User: The target is a NUDIX domain-containing protein from Streptomyces longwoodensis. Its site mixes an exposed strand edge, nonpolar patches and charged side chains, so a binder must make up for displacing water from all three.

Target sequence: MIIPRRPTHHWIRLVAVDDDERVLLIREDAGEEHPAPAPGWHLPGVRRDPAVSAEAAARALLARLALPATEPPRRLRERTLSSIVAGEVARQEEVFFTVRPHGPGSPGEGVYWYPLRDVRDTAGPPLAPHVADLLRDIRTAPLT

Starting minibinder: MRGLTEEQIEYFKKRAEELGLELDYENSKIYNEDGDYVYVAIFDDSKQIVVWSDDDLPEYTVDKILEIAMEALA

Predicted starting complex, target first:
Amino acid sequence: MIIPRRPTHHWIRLVAVDDDERVLLIREDAGEEHPAPAPGWHLPGVRRDPAVSAEAAARALLARLALPATEPPRRLRERTLSSIVAGEVARQEEVFFTVRPHGPGSPGEGVYWYPLRDVRDTAGPPLAPHVADLLRDIRTAPLT
Amino acid sequence: MRGLTEEQIEYFKKRAEELGLELDYENSKIYNEDGDYVYVAIFDDSKQIVVWSDDDLPEYTVDKILEIAMEALA
Repeated sequence: MIIPRRPTHHWIRLVAVDDDERVLLIREDAGEEHPAPAPGWHLPGVRRDPAVSAEAAARALLARLALPATEPPRRLRERTLSSIVAGEVARQEEVFFTVRPHGPGSPGEGVYWYPLRDVRDTAGPPLAPHVADLLRDIRTAPLT
Repeated sequence: MRGLTEEQIEYFKKRAEELGLELDYENSKIYNEDGDYVYVAIFDDSKQIVVWSDDDLPEYTVDKILEIAMEALA
């Protein structure tokens, strides 16, 4: 079977870990622009404008989130993610940046400061498996 | 990887082997001959499949994994 493909999308994602070792997740529903492989909670992200560097996009995302950080986001890793959305192959290329905002994270609608200590060995609600996998790596390899 | 019947798992394993790949269903991984791997997750309620990796596996290999997983779910 030949499966049609969507254009590959390039994303910047932010891994924001507060002073209580909680990572910021935002609630996103499946939408026209996003793969719908997982319900609920995702790392904040923005589609990369090719005219803007990854670092600049990460700084802009940090500013939009109004996080109290004094250091710029630091590049962490890259990942590819592929799924089927509405019968089409949807591929994302993601660049992850880390930041350590000061203080405990603030609650809010659609905001979830997820304790890294709660990430389980197997994926389960509220985390999609690929998100849980990333958070397990972060928990075991401290951010410098 | 959960939500597959034993028949679907066997189909997935057989098809992966035909491509020189090894399915490790218990650990949600698919390996190539060089020991590089991708993760695969299946969302039981929506029959959706996600493949991800930090490694440089070729796009066509990832696409074939998606196709086989879709065939197993059919």

How should I read the comparisons?

Advisor: Every structure and binding change here is computed, not measured. Each variant edits the reference, the best binder so far.

User: Binder Tyr39 rests against target Asp133, and binder Glu59 forms a salt bridge with target Arg91. Do tyrosine 39 to aspartate and glutamate 59 to proline give more or less avid binding?

Advisor: About equally avid, by prediction, so the reference stays. Asp39 sits near the like-charged Asp133 and Pro59 only grazes Arg91, yet the pair carries no clear cost.

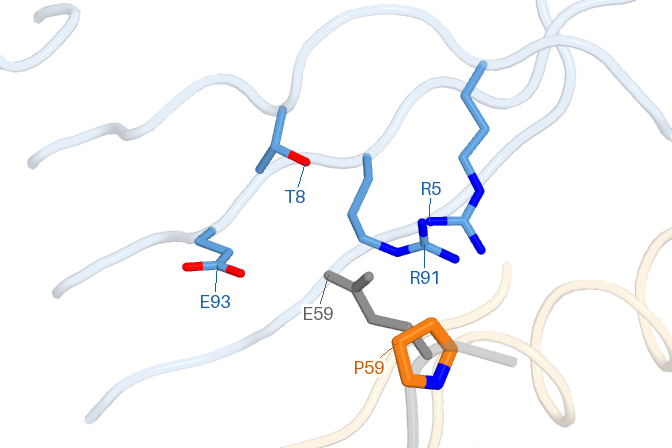
Glutamate 59 to proline near target Arg5, Arg91 and Glu93, with the old side chain gray, the new orange and target residues blue. Each close-up shows one of several predicted models, with close polar atoms joined by dashes; the text follows the consensus of the predictions, so the two can differ.

User: Binder Val50 touches target Pro37 and Leu81, and binder Glu67 touches target Ile3. Does binding rise after valine 50 to isoleucine and glutamate 67 to phenylalanine?

Advisor: Yes, predicted binding rises, and this becomes the reference. Ile50 keeps both partners, while Phe67 meets target Met1 and Ile3. Both plausibly bury more nonpolar surface, though their shares are unknown.

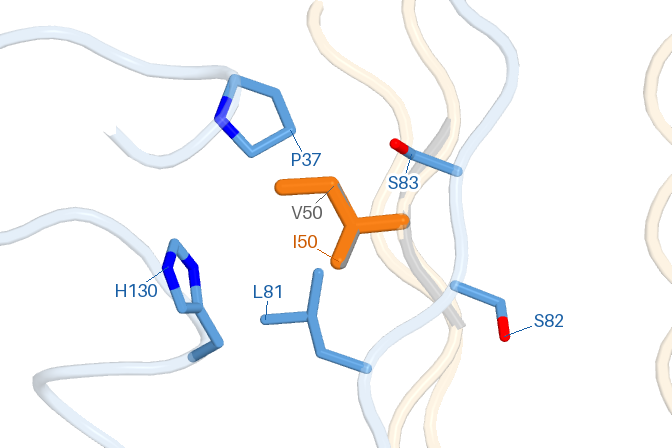
Valine 50 to isoleucine beside target Pro37 and Leu81.

User: Binder Ile30 has no lasting target contact, while binder Leu66 lies across target Ser82, Ser83, Ile84 and Val89. Do isoleucine 30 to valine and leucine 66 to threonine make it stick better?

Advisor: No, predicted binding is far worse, with no reliable pose. Threonine may cover that patch poorly, but Val30 could also disturb the fold.

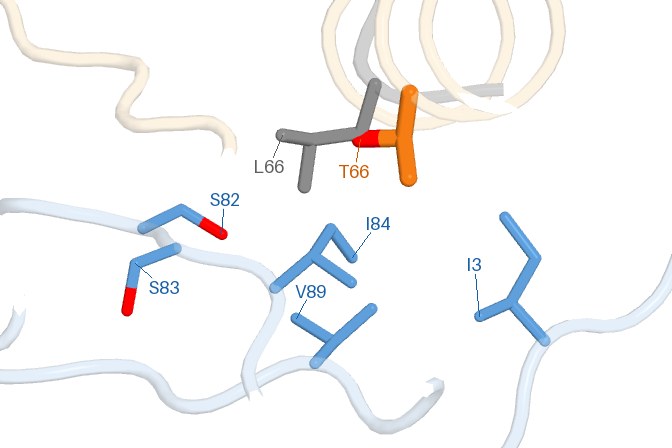
Leucine 66 to threonine near target Ile84 and Val89.

User: Binder Trp52 contacts target Arg79, Leu81, Pro129 and His130 and hydrogen-bonds to Asp133. Binder Phe67 covers target Met1 and Ile3. How avid is the variant with tryptophan 52 to glutamate and phenylalanine 67 to methionine?

Advisor: Less avid, in the model. Glu52 bridges to Arg79 but loses Pro129, His130 and Asp133, and Met67 keeps only Ile3. The new charge pair probably cannot replace the rings' coverage.

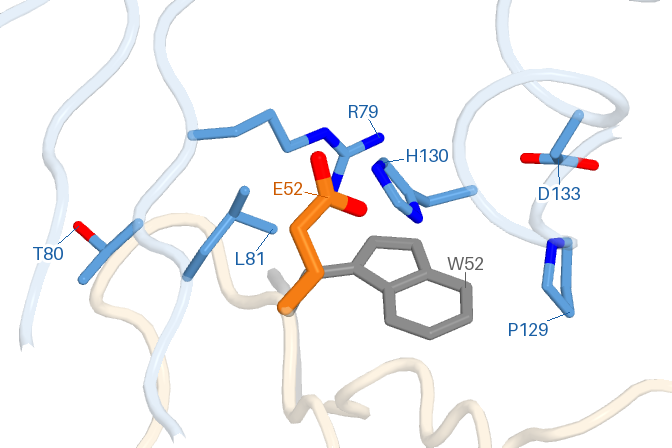
Tryptophan 52 to glutamate among target Arg79, Leu81, Pro129 and Asp133.

User: Binder Glu59 now pairs with target Arg5 and Arg91, and Phe67 is as before. Does binding rise after glutamate 59 to aspartate and phenylalanine 67 to leucine?

Advisor: No, it is predicted to fall. Asp59 bridges only to Arg91, while Leu67 retains target Met1 and Ile3. Shorter reach or smaller surface could be responsible.

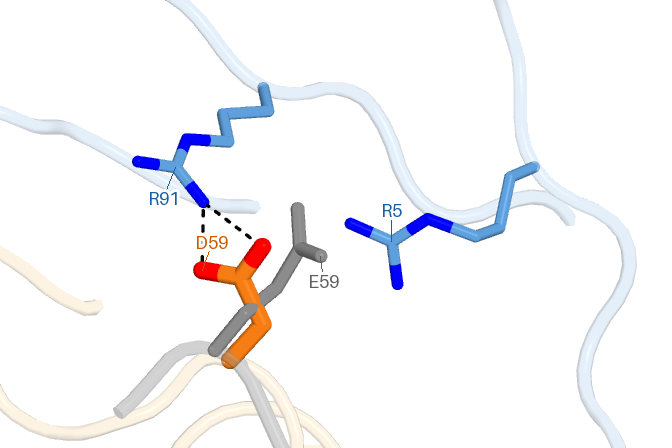
Glutamate 59 to aspartate beside target Arg5 and Arg91.

User: Binder Ala16, in the first helix, has no regular target contact. Does alanine 16 to leucine help it stick?

Advisor: Yes, modelled binding improves, making this the reference. Leu16 has no such contact either, so the interface offers no explanation. Better internal packing is one possibility.

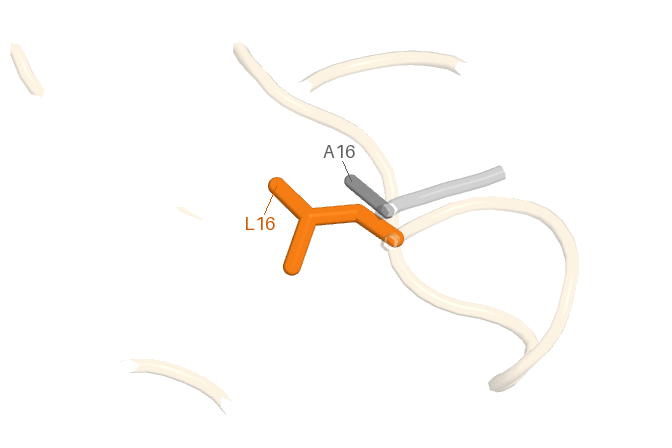
Alanine 16 to leucine, with no target residue near enough to draw.

User: Binder Ile49 grazes target Ser82 to Ile84, and binder Asp54 grazes target Glu78 and Arg79. Do isoleucine 49 to leucine and aspartate 54 to asparagine give more or less avid binding?

Advisor: Far less avid, by prediction. Leu49 grazes the same residues and Asn54 loses touch, which hardly explains so much. Altered strand packing or the lost charge may matter.

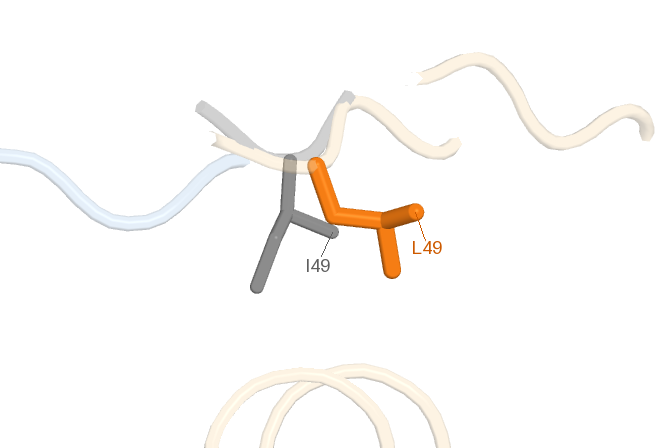
Isoleucine 49 to leucine, with no target residue within drawing range.

User: Binder Val51 hydrogen-bonds to target Ser82, backbone to backbone. Does binding rise after valine 51 to threonine?

Advisor: No, predicted binding stays about flat, and the reference stands. The bond persists, and threonine's similar branched shape probably suits the strand.

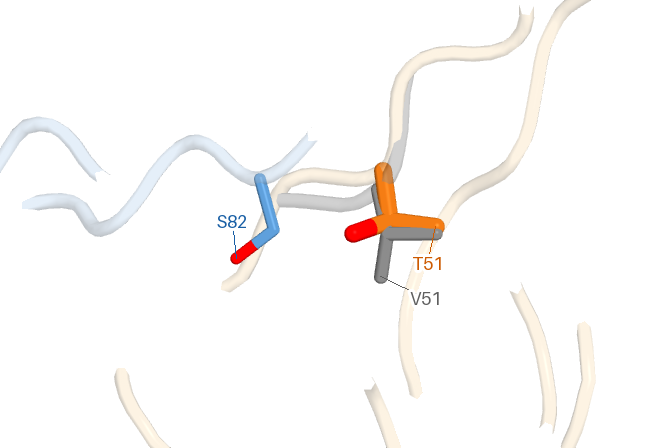
Valine 51 to threonine opposite target Ser82.

User: Binder Asp55 has no consistent target partner, and Leu66 covers the patch around target Ile84. Do aspartate 55 to glycine and leucine 66 to serine improve sticking?

Advisor: No, computed binding is far worse, without a trustworthy pose. Both small polar replacements for Leu66 suggest it needs nonpolar bulk, though neither comes alone.

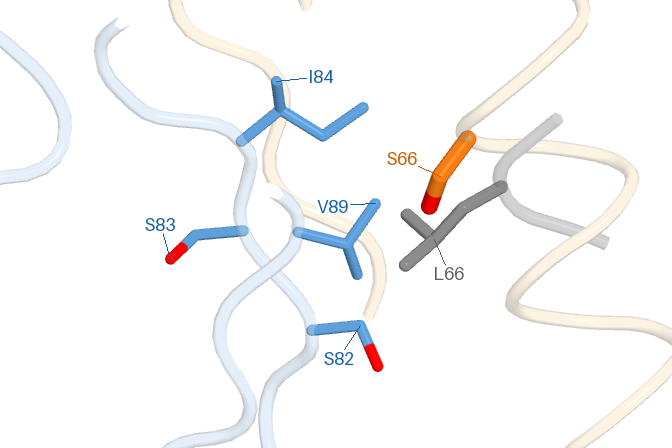
Leucine 66 to serine near target Ser82, Ile84 and Val89.

User: Binder Glu59 touches target Arg5 and Arg91, bridging to Arg5. Is glutamate 59 to tryptophan more or less avid?

Advisor: Less avid, the model predicts. Trp59 leans on Arg5 but loses the bridge and the Arg91 contact. Bulk seems a poor substitute in these charged surroundings.

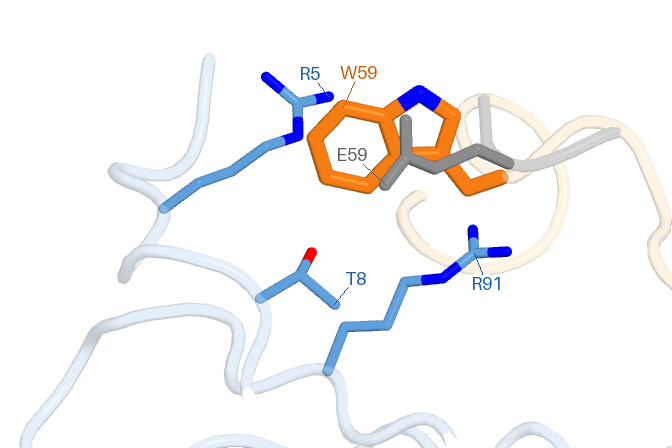
Glutamate 59 to tryptophan near target Arg5 and Arg91.

User: Binder Gln48 touches target Pro37, while Asp55 lacks a steady partner. Does binding rise after glutamine 48 to asparagine and aspartate 55 to glutamate?

Advisor: No, it stays roughly level in the prediction, so neither is kept. Asn48 retains Pro37 and Glu55 remains unengaged. Binder Asp56 gains bonds to target Thr80 and Arg91 without evident benefit.

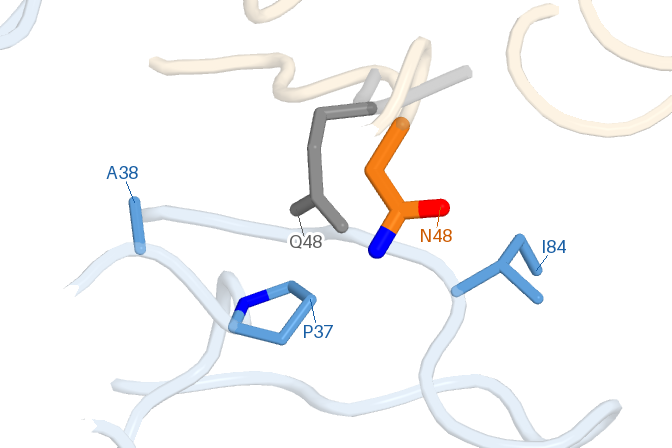
Glutamine 48 to asparagine beside target Pro37.

User: Binder Ile49 skims the target strand, and Val51 pairs with its Ser82. Do isoleucine 49 to glutamate and valine 51 to glutamine make it stick better?

Advisor: No, predicted binding is far worse, and no dependable pose emerges. Replacing two branched nonpolar residues with long polar ones may destabilize the pairing strand.

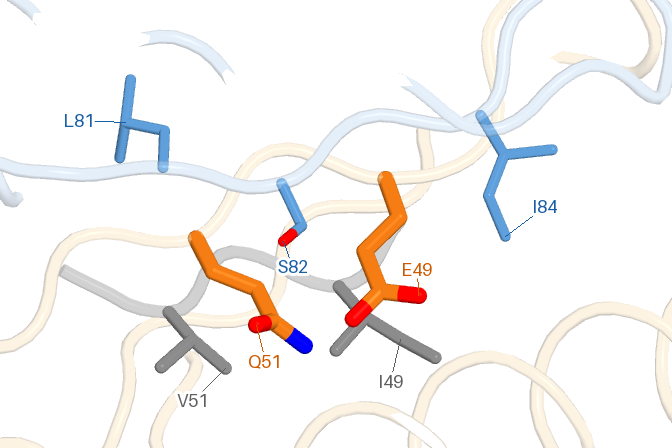
Valine 51 to glutamine and isoleucine 49 to glutamate near target Leu81, Ser82 and Ile84.

User: From those same Val51 and Asp54 contacts, with target Ser82 and lightly with Glu78 and Arg79, how avid is valine 51 to leucine with aspartate 54 to lysine?

Advisor: Far less avid, as modelled. Leu51 keeps its backbone bond and Lys54 bridges to target Asp133 and Asp137. However, binder Ser53 loses its backbone bond to target Thr80, and binder Trp52 leaves target Arg79. Frayed strand pairing may outweigh the new bridges.

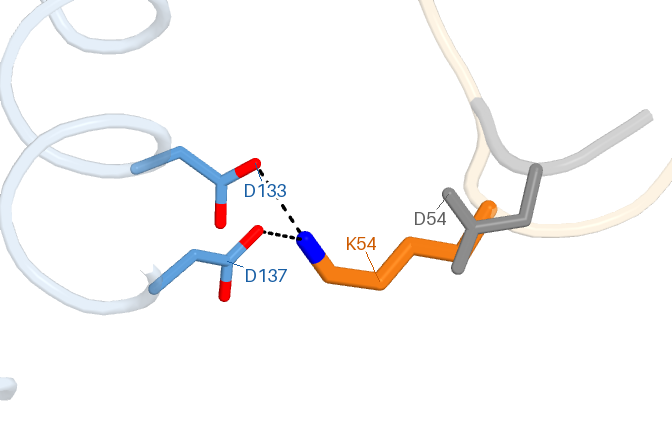
Aspartate 54 to lysine near target Asp133 and Asp137, with the old binder laid onto the new pose.

User: Binder Phe43 touches target Pro129, and binder Ile50 touches target Pro37, Leu81 and His130. Does binding rise after phenylalanine 43 to asparagine and isoleucine 50 to asparagine?

Advisor: No, predicted binding falls. Asn43 disengages and Asn50 keeps only Leu81. The pose shifts, and binder Trp52 loses its hydrogen bond to target Asp133. Amides probably suit this largely nonpolar surface poorly.

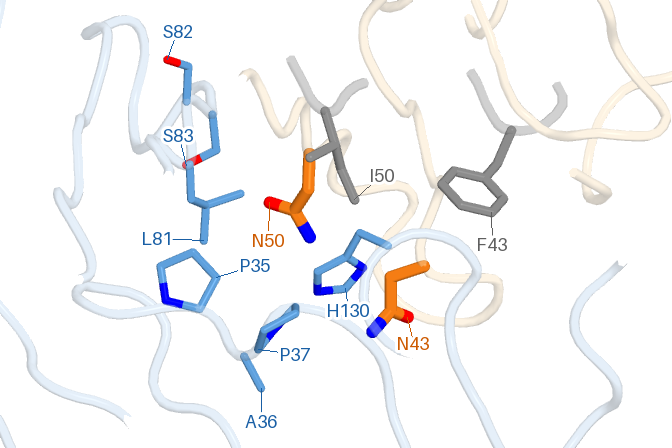
Isoleucine 50 to asparagine and phenylalanine 43 to asparagine near target Pro37, Leu81 and His130.

User: Binder Ile49 brushes the target strand, and Glu59 touches target Arg91 and bridges to Arg5. Do isoleucine 49 to valine and glutamate 59 to arginine improve sticking?

Advisor: Yes, predicted binding improves, giving a new reference. Val49 still only brushes the strand. Arg59 bridges to target Glu93 despite lying against the like-charged Arg91, which now pairs with binder Asp63. That network may help, though Val49 could contribute.

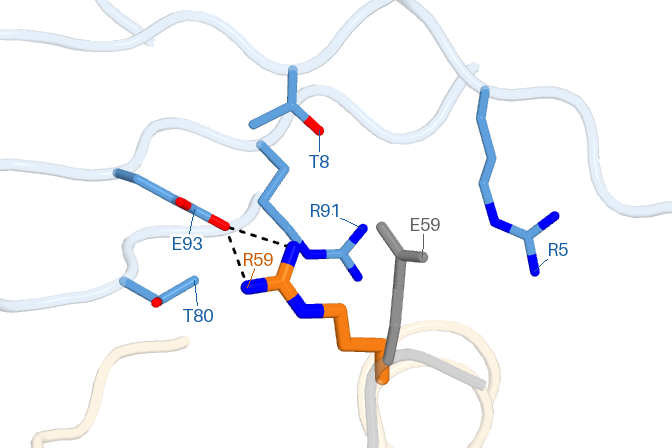
Glutamate 59 to arginine near target Arg5, Arg91 and Glu93.

User: Binder Ser53 shares a backbone hydrogen bond with target Thr80. Is serine 53 to lysine more or less avid?

Advisor: Less avid, by computation. That bond survives, but binder Asp54, Arg59 and Asp63 lose their bridges to target Arg77, Glu93 and Arg91, respectively. The long cation may upset the network.

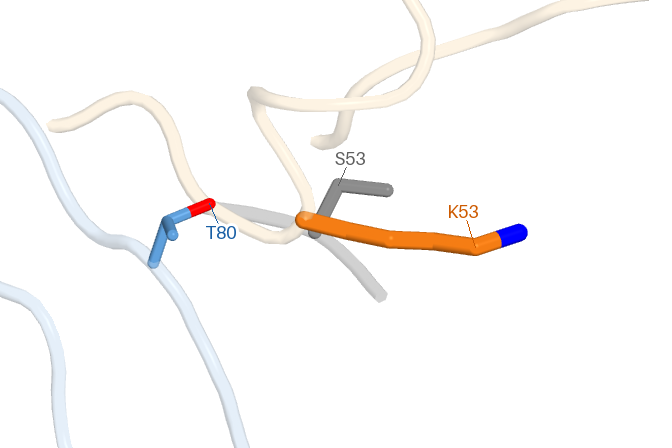
Serine 53 to lysine opposite target Thr80.

User: Binder Ser53 pairs with target Thr80, and binder Arg59 with target Glu93. Does binding rise after serine 53 to lysine plus arginine 59 to proline?

Advisor: No, predicted binding falls steeply, further than with Lys53 alone. The backbone bond holds, but Pro59 loses target contact. Since proline is tolerated in an earlier variant, its cost probably depends on context.

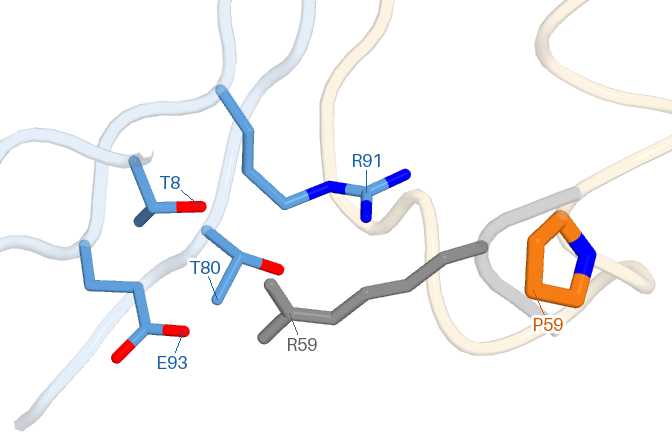
Arginine 59 to proline near target Arg91 and Glu93.

User: Binder Ile50 contacts target Pro37 and Leu81, and binder Arg59 contacts target Arg91 and Glu93. Do isoleucine 50 to alanine and arginine 59 to asparagine make it stick better?

Advisor: No, modelled binding is worse. Ala50 scarcely reaches its partners, and Asn59 touches Arg91 without bridging to Glu93. Either loss could account for it.

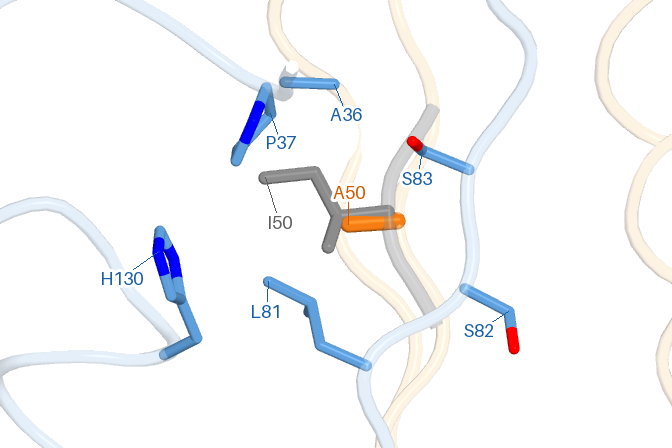
Isoleucine 50 to alanine near target Pro37 and Leu81.

User: Which design comes out best?

Advisor: The one carrying Leu16, Val49, Ile50, Arg59 and Phe67, predicted to bind far better than the start.

Final sequence: MRGLTEEQIEYFKKRLEELGLELDYENSKIYNEDGDYVYVAIFDDSKQVIVWSDDDLPRYTVDKILFIAMEALA

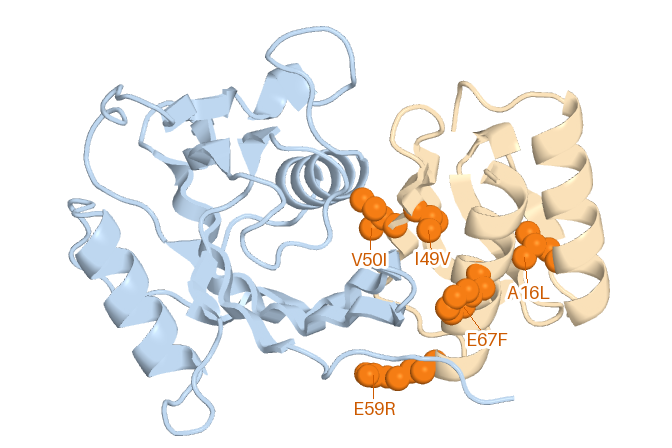
The final complex, target pale blue and binder pale orange, with side chains that differ from the start as orange spheres.

User: What does this target want from a binder?

Advisor: The predictions favor backbone pairing of binder positions 51 and 53 with target Ser82 and Thr80, using valine or threonine at 51 and serine at 53. They favor nonpolar bulk alongside: binder Phe43 and Ile50 over target Pro37, Trp52 between target Leu81 and Pro129, and Leu66 and Phe67 over target Ile84 and Val89. Binder Asp54, Arg59 and Asp63 supply complementary charges, Val49 suits the strand, and Leu16 appears to help indirectly.

They disfavor small or polar replacements at those nonpolar positions, lysine at 53, tryptophan at 59, and new salt bridges gained at the expense of packing or strand pairing. Most of this rests on paired edits, so individual preferences remain inferences.